Biochemist: The target is the addiction module toxin RelE from Muribaculaceae: MDEYHLCPLDDIGNPKYEFYFLYKNGRCFCKEFIDSLQQKSDIDELAELLAIMGKVDNNNLPQSKYRHITGGKRDRKDVYEFKTKHLRLYAIKKEPDNYLVVAGYKKGQDKDIAKVFRHFNYIPDRIAIKDESDEVEAGKDSGSDDVK

The starting design is a 76-residue minibinder: SKEKRIKELKKLIKNNKKNKKERISENKAYLKKLKEAGTEESKDLIEETKQKIRFYKNYFRRQIAKYKREIKELEQ

Backbone model:
């Protein structure tokens, strides 16, 4: 029996939408992708990509940055792509105002989108939200970085 | 060797702390200029810049934590 939970993706400050990492059996492929990035240019591009997600509202973004992904006849119809020049993040839009972020790829490596559809073809109607604070606080320097 | 890998991980931690500070400092300075300008076009840029600062804080914290855990595993 598969177990699912959500962790807030607090890096995104969208006034309308809430973003979550979707974990299946303790794994989130999107978070693994994000944590695998090592090059400065990739990290800076990821910052740009999350800022794009912070700006999405109706049709305010061009198709080159945000689009609905149409799969095969039996595939989910609620998958959306957020992208920059080299990076892609994929999310399931869960009504009314939630994006469940499930996967990430570099350009040219996203031919495995079918795996996303298959892994998440079913998700429960109710999914528990877990607080990441324990893991985040354990890795956080205790000193405060004040932002003014 | 274990000792060599630990030394590399400590260097990665140091570099990531430096990169975190630089990215946050640069974006805080930019945010200040945007707020002083007070234009309508700067409103979107203000929110984008705040988002980038939040991202850099969280991203580099997670990377440093990952390297620290690897050091612990190697030291047993």
């Amino acid at each position: 029996m598969d177990e699912y939970h959500l962790c807030p993706l607090d890096d995104i400050g969208n006034p309308k939408y809430e973003f979550y990492f979707l974990y299946k059996n303790g794994r989130c492929f999107c978070k693994e992708f994000i944590d695998s990035l090592q090059q400065k240019s990739d990290i800076d591009e990821l910052a740009e990509l999350l800022a794009i997600m912070g700006k999405v509202d109706n049709n305010n973004l061009p198709q080159s940055k945000y689009r609905h992904i149409t799969g095969g006849k039996r595939d989910r119809k609620d998958v959306y792509e957020f992208k920059t020049k080299h990076l892609r993040l994929y999310a399931i839009k869960k009504e009314p105002d939630n994006y469940l972020v499930v996967a990430g790829y570099k350009k040219g490596q996203d031919k495995d989108i079918a795996k996303v559809f298959r892994h998440f073809n079913y998700i429960p109607d109710r999914i528990a939200i877990k607080d990441e604070s324990d893991e985040v606080e354990a890795g956080k320097d205790s000193g405060s970085d004040d932002v003014k | 060797s274990k000792e060599k890998r630990i030394k590399e991980l400590k260097k990665l931690i140091k570099n990531n702390k430096k990169n975190k500070k630089e990215r946050i400092s640069e974006n805080k300075a930019y945010l200040k200029k945007l707020k002083e300008a007070g234009t309508e076009e700067s409103k979107d840029l203000i929110e984008e810049t705040k988002q980038k600062i939040r991202f850099y804080k969280n991203y580099f914290r997670r990377q440093i934590a990952k390297y620290k855990r690897e050091i612990k595993e190697l030291e047993q």

Where do they meet?

Structural biologist: All structures and binding effects here are computed, not measured. The binder's second helix lays Phe55 and Tyr59 across a hydrophobic patch formed by target Ile34, Ile43, Leu46, Ala47 and Leu50. Around it, binder Glu48 and Arg62 form salt bridges with target Lys55 and Asp11, respectively, while Arg23 in the binder's first helix pairs with target Asp44.

Biochemist: Taking that design as the current lead, what does Tyr67Ser do?

Structural biologist: Binder Tyr67, in the second helix, hydrogen-bonds to target Gln38. Predicted affinity stays about the same. Serine makes no steady contact, so that bond seems dispensable.

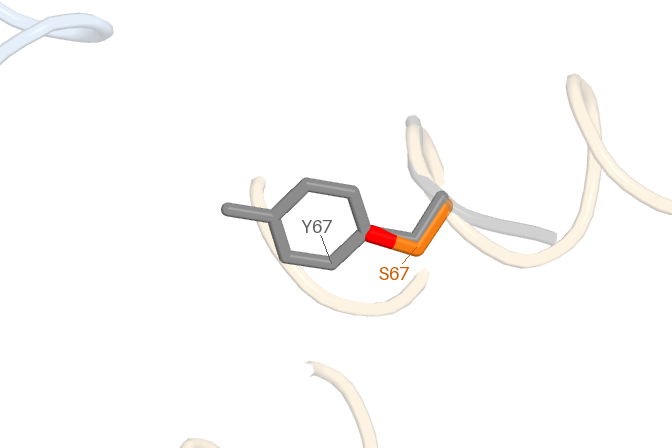
Tyr67Ser, with the old binder laid onto the new pose, the old side chain gray and the new orange; target residues, blue in close-ups, are too distant to draw. Only one of the repeated predictions is pictured each time, with dashes for its possible hydrogen bonds; the text goes by what most predictions agree on, which may be fewer bonds.

Biochemist: What about reversing a charge with Arg23Asp?

Structural biologist: This removes the arginine paired with target Asp44. Predicted affinity hardly changes. The pose shifts, and the aspartate bridges to target Lys40 while sitting near the like-charged Asp44. The new pairing may offset the loss.

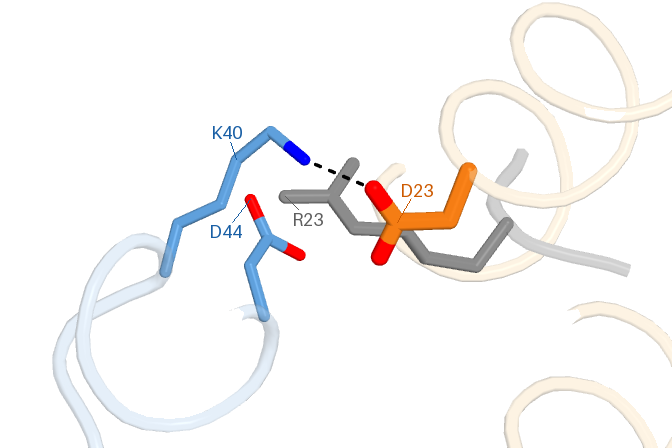
Arg23Asp with target Lys40 and Asp44.

Biochemist: And Lys52Arg?

Structural biologist: Binder Lys52, in the second helix, grazes target Ala47 and Glu48. The variant has similar predicted affinity. Arginine brushes those residues and target Asp44, apparently without putting its charge to use.

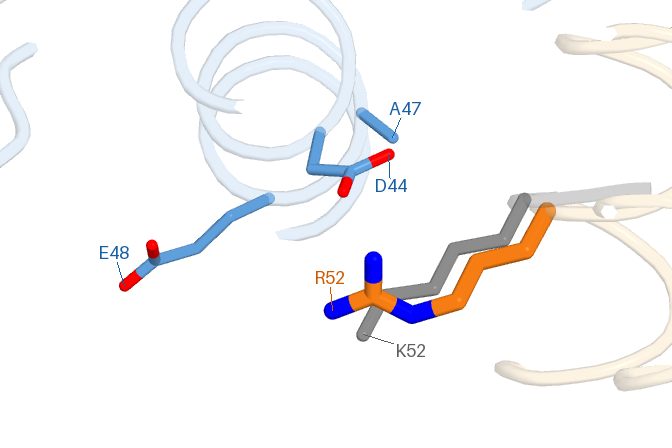
Lys52Arg with target Asp44, Ala47 and Glu48.

Biochemist: What happens with Lys57Glu and Lys72Ala together?

Structural biologist: Neither second-helix lysine holds a target contact. Predicted affinity is essentially unchanged. The new residues stay unengaged too, and although binder Arg62 now sits near the positive target Lys31, there is no evident net cost.

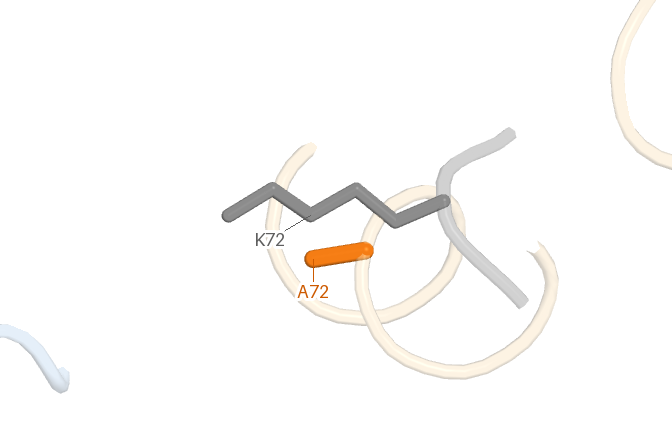
Lys72Ala, with no target residue near enough to draw.

Biochemist: How about Glu48His with Lys57Arg?

Structural biologist: Binder Glu48 pairs with target Lys55, while binder Lys57 has no steady partner. Predicted affinity remains comparable. Histidine hydrogen-bonds to the target's own Glu48 and rests against its Ala51, the arginine stays free, and binder Gln63 settles against target Asp35. These contacts may compensate for the lost salt bridge.

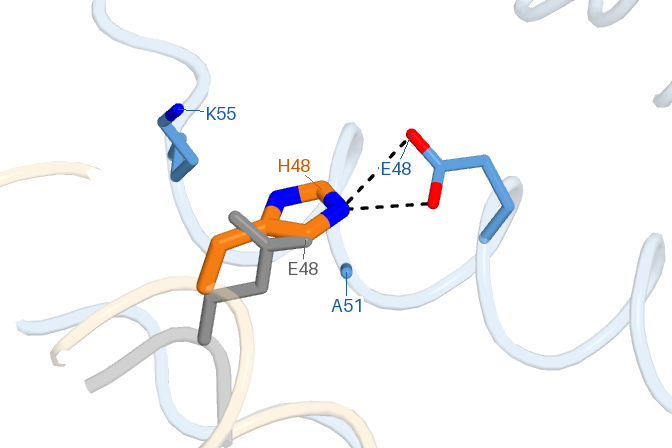
Binder Glu48His with target Glu48, Ala51 and Lys55.

Biochemist: What does Lys66Asn change?

Structural biologist: Binder Lys66, in the second helix, only skims target Asp35. There is little change in predicted affinity. Asparagine skims the same residue, suggesting that the positive charge contributes little in this design.

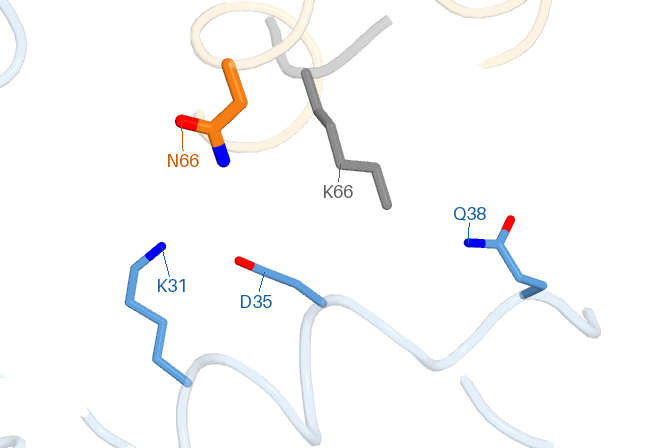
Lys66Asn with target Lys31, Asp35 and Gln38.

Biochemist: And Phe60Arg?

Structural biologist: Binder Phe60, also in the second helix, lightly touches target Ile43. Predicted affinity decreases sharply, and the variant cannot be placed reliably on the target. So light a contact does not explain the loss. Perhaps the ring supports the binder's own fold, or a charge is poorly tolerated beside the hydrophobic patch.

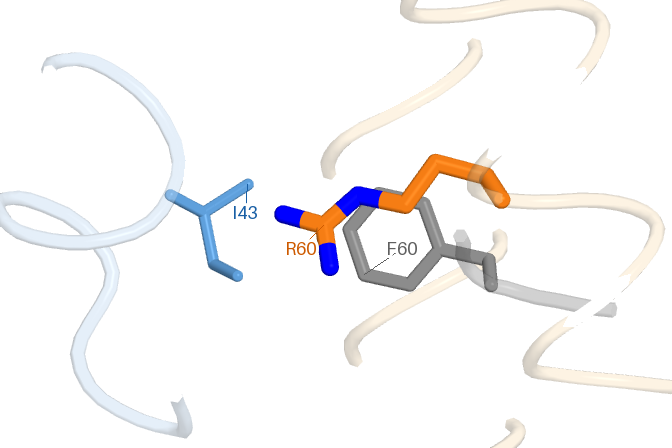
Phe60Arg with target Ile43.

Biochemist: What comes of combining Gln51Lys and Lys66Glu?

Structural biologist: Binder Gln51, in the second helix, hydrogen-bonds to the backbone of target Gly13 and lies against target Ala51; binder Lys66 skims target Asp35. There is a large decrease in predicted affinity, with no trustworthy binding arrangement. Lysine may suit the glutamine's niche poorly, and glutamate may repel target Asp35, but their effects cannot be separated.

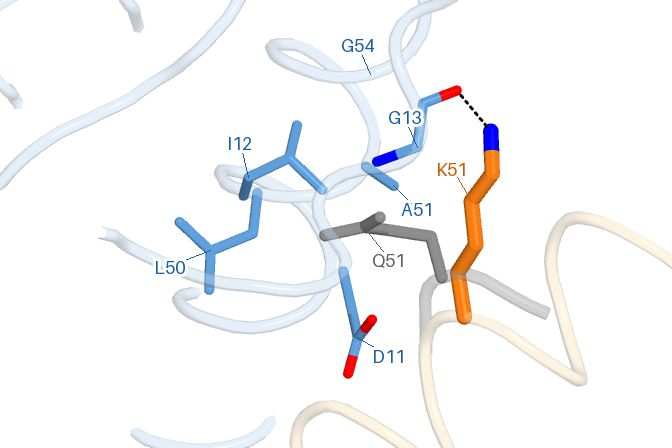
Gln51Lys with target Asp11, Ile12, Gly13, Leu50, Ala51 and Gly54.

Biochemist: How does Lys28Arg fare?

Structural biologist: Binder Lys28, in the first helix, has no lasting target contact. Predicted affinity holds about level. Arginine keeps the charge and likewise finds no partner. The starting design is still the current lead.

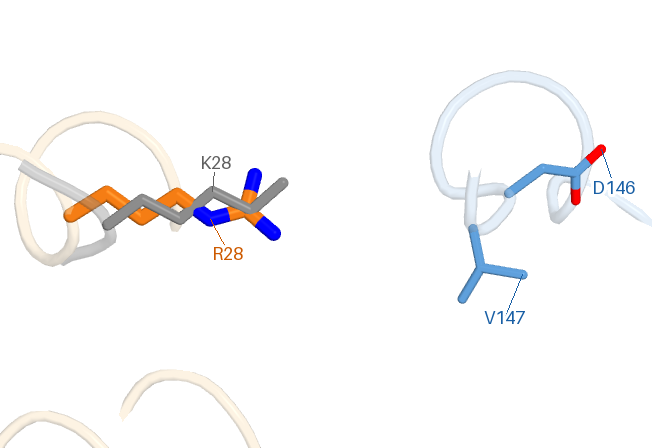
Lys28Arg with target Asp146 and Val147.

Biochemist: What about Lys52Phe with Tyr59Phe?

Structural biologist: Binder Lys52 grazes target Ala47 and Glu48. Binder Tyr59 presses against target Ile34 and Ile43 and hydrogen-bonds to the backbone of target Leu37. Predicted affinity increases, and this variant becomes the current lead.

Binder Phe52 covers target Ala47 and Ala51, whose small nonpolar side chains leave room for a ring. Binder Phe59 loses the hydrogen bond, keeps both isoleucine contacts and adds target Leu46. Broader hydrophobic packing is the likely reason, though neither replacement can be credited alone.

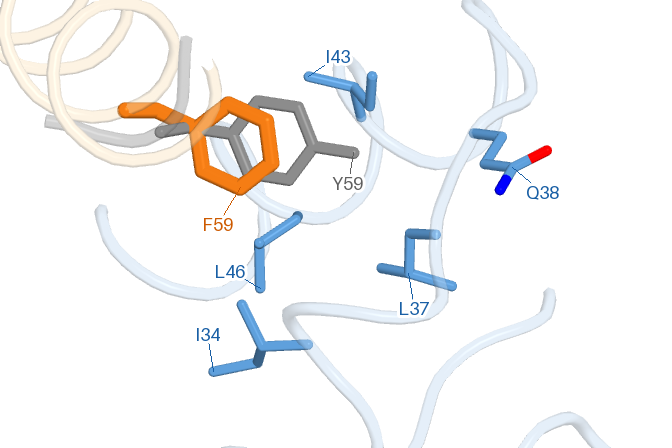
Tyr59Phe with target Ile34, Leu37, Gln38, Ile43 and Leu46.

Biochemist: On that background, what do Gln51Lys and Arg62Pro do?

Structural biologist: Here binder Gln51 lightly contacts target Asp11, Gly13, Leu50 and Ala51, while binder Arg62 forms a salt bridge with target Asp11 and leans on target Glu132. Predicted affinity decreases greatly, and no dependable pose emerges. Proline removes the charge and could distort the second helix. Gln51Lys has now appeared in two steep losses, which makes it suspect without isolating it.

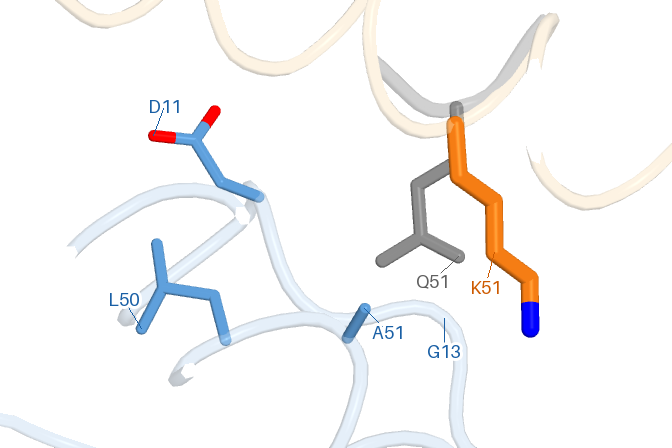
Gln51Lys, with the variant laid onto the earlier design's pose, beside target Asp11, Gly13, Leu50 and Ala51.

Biochemist: And Asn19Thr?

Structural biologist: Binder Asn19, in the first helix, rests against target Lys40. Predicted affinity increases by a large margin, so Thr19 joins Phe52 and Phe59 in the current lead.

Threonine rests against the same lysine, and elsewhere binder Lys66 gains a hydrogen bond to the backbone of target Asp35. These contacts do not readily explain so large a gain. The branched side chain might subtly alter how the helices sit on the target.

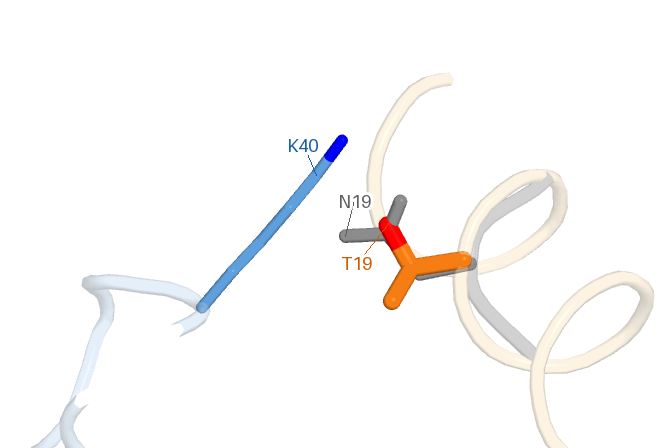
Asn19Thr beside target Lys40, with the old binder laid onto the new pose.

Biochemist: What follows from Lys66Arg plus Tyr67Asn?

Structural biologist: Binder Lys66 has that backbone bond to target Asp35, and binder Tyr67 now just brushes target Gln38. Predicted affinity is much the same. Arginine lies against target Asp35 and forms a salt bridge with it, asparagine has no steady partner, and binder Phe59 loses contact with target Leu46. The gains and losses may balance.

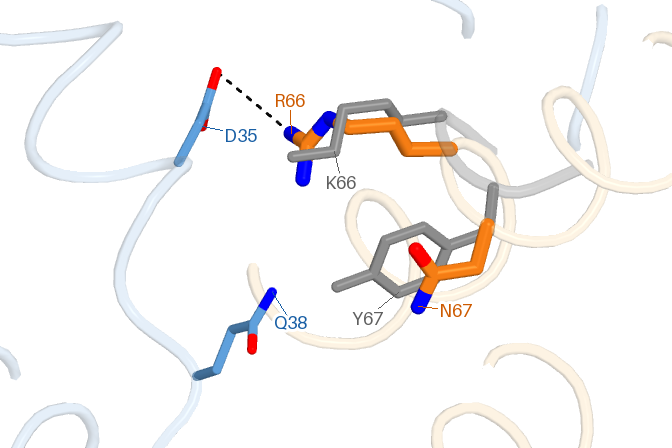
Lys66Arg and Tyr67Asn with target Asp35 and Gln38.

Biochemist: And Lys66Arg alone?

Structural biologist: The starting point is again lysine's bond to the backbone of target Asp35. Predicted affinity scarcely moves. Arginine keeps that bond and adds packing and a salt bridge with the same residue. Possibly the charge pair gains little over interacting with water.

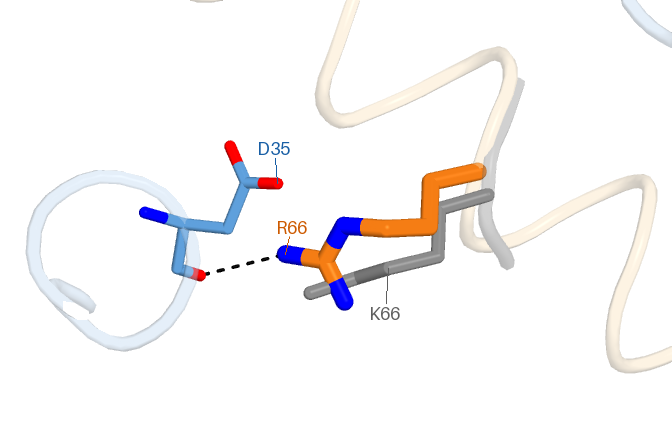
Lys66Arg with target Asp35.

Biochemist: What does Arg54Pro do?

Structural biologist: Binder Arg54, in the second helix, skirts the target loop from Asp10 to Gly13. Predicted affinity decreases. Proline only grazes target Asp11. Binder Gln51 loses the hydrogen bonds it makes in the current lead to the backbones of target Asp11 and Leu50, and binder Phe52 comes off target Ala51, although binder Tyr56 gains packing against target Asp44. Proline lacks the backbone hydrogen that a helix uses for bonding, so it probably disturbs the stretch that positions these neighbours.

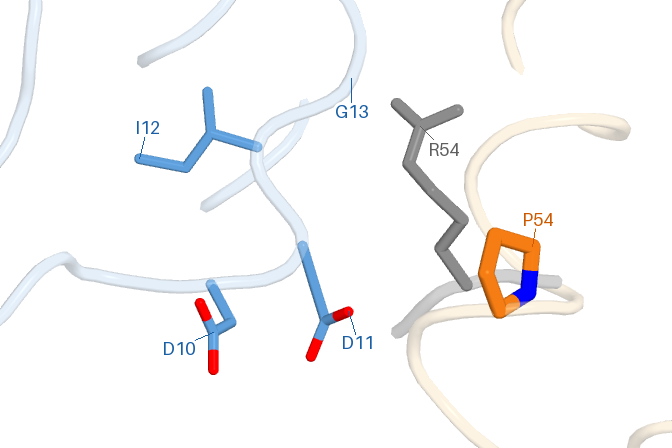
Arg54Pro with target Asp10, Asp11, Ile12 and Gly13.

Biochemist: How about Lys35Gln?

Structural biologist: Binder Lys35, in the first helix, makes no persistent target contact. The replacement leaves predicted affinity about where it is. Glutamine is equally unengaged, so this charge seems unimportant to the interface.

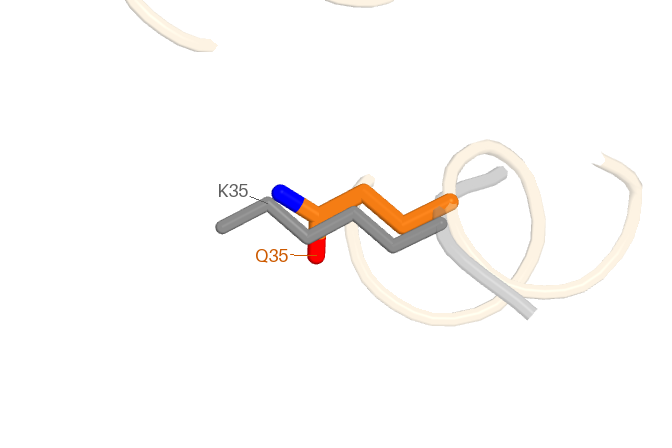
Lys35Gln, with no target residue near enough to draw.

Biochemist: And Arg61Gly together with Lys66Arg?

Structural biologist: Binder Arg61, in the second helix, has no steady partner, and binder Lys66 bonds to the backbone of target Asp35. Predicted affinity is similar to that of the current lead. The new arginine preserves the bond, and glycine makes no lasting contact. Glycine can loosen a helix, but it appears tolerated here.

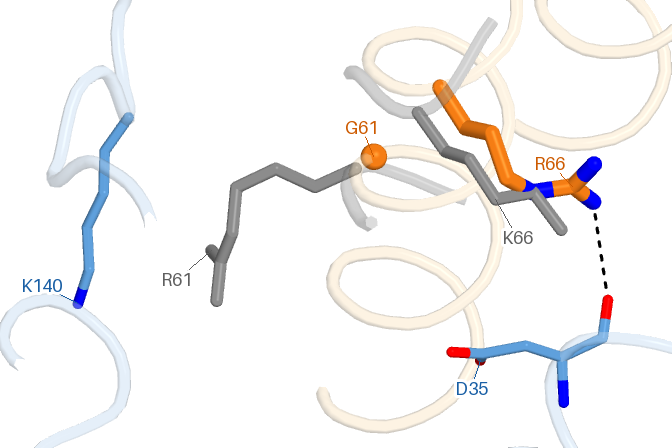
Lys66Arg and Arg61Gly with target Asp35 and Lys140.

Biochemist: What about Tyr67Asn by itself?

Structural biologist: Binder Tyr67 brushes target Gln38. Predicted affinity is about unchanged. Asparagine holds no target contact, and binder Lys66 loses its bond to the backbone of target Asp35. This suggests that the bond is dispensable, and unlikely by itself to explain the effect of Asn19Thr.

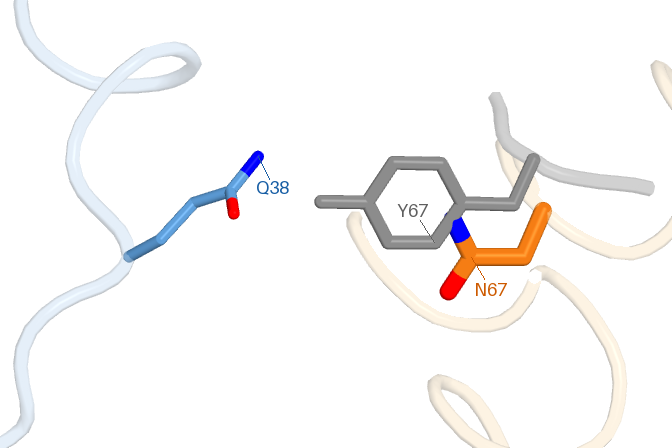
Tyr67Asn with target Gln38.

Biochemist: Which design comes out best overall?

Structural biologist: The one carrying Asn19Thr, Lys52Phe and Tyr59Phe, with a confidently modelled interface and predicted affinity far above the start: SKEKRIKELKKLIKNNKKTKKERISENKAYLKKLKEAGTEESKDLIEETKQFIRFYKNFFRRQIAKYKREIKELEQ

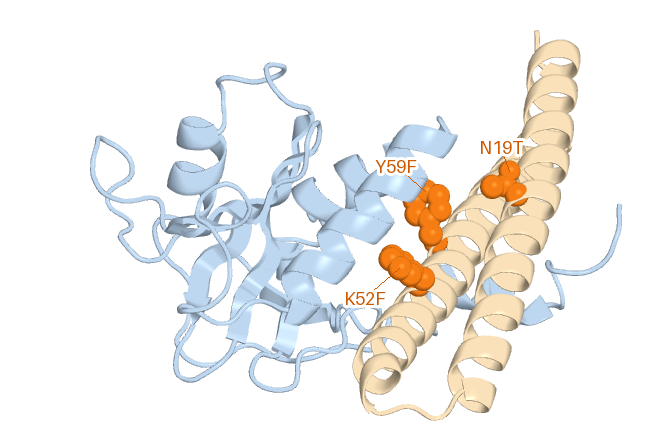
The whole final complex, with the target pale blue, the binder pale orange and side chains that differ from the start as orange spheres.

Biochemist: So what does this target want from a binder?

Structural biologist: The predictions favor an intact helix with an aromatic, hydrophobic face. Binder Phe52, Phe55, Tyr56, Phe59 and Phe60 together cover target Ile34, Ile43, Leu46, Ala47, Leu50 and Ala51, with the phenylalanines at 52 and 59 supported only as a pair. Threonine is favored at binder position 19, beside target Lys40, for reasons that remain unclear.

Polar side chains line the modelled rim. Binder Gln51 bonds to the target backbone at Asp11, Gly13 and Leu50, binder Asn58 to target Asp11, and binder Tyr56 to target Asp44. Binder Arg62, Gln63 and Lys66 gather around target Asp35. The salt bridges from binder positions 23 and 48 appear exchangeable for other polar contacts, position 67 accepts smaller polar residues, and arginine at 66 brings no clear benefit.

The predictions argue against arginine at binder position 60 and proline at 54. Less certainly, since they appear only in combinations, they also disfavor lysine at 51, proline at 62 and glutamate at 66.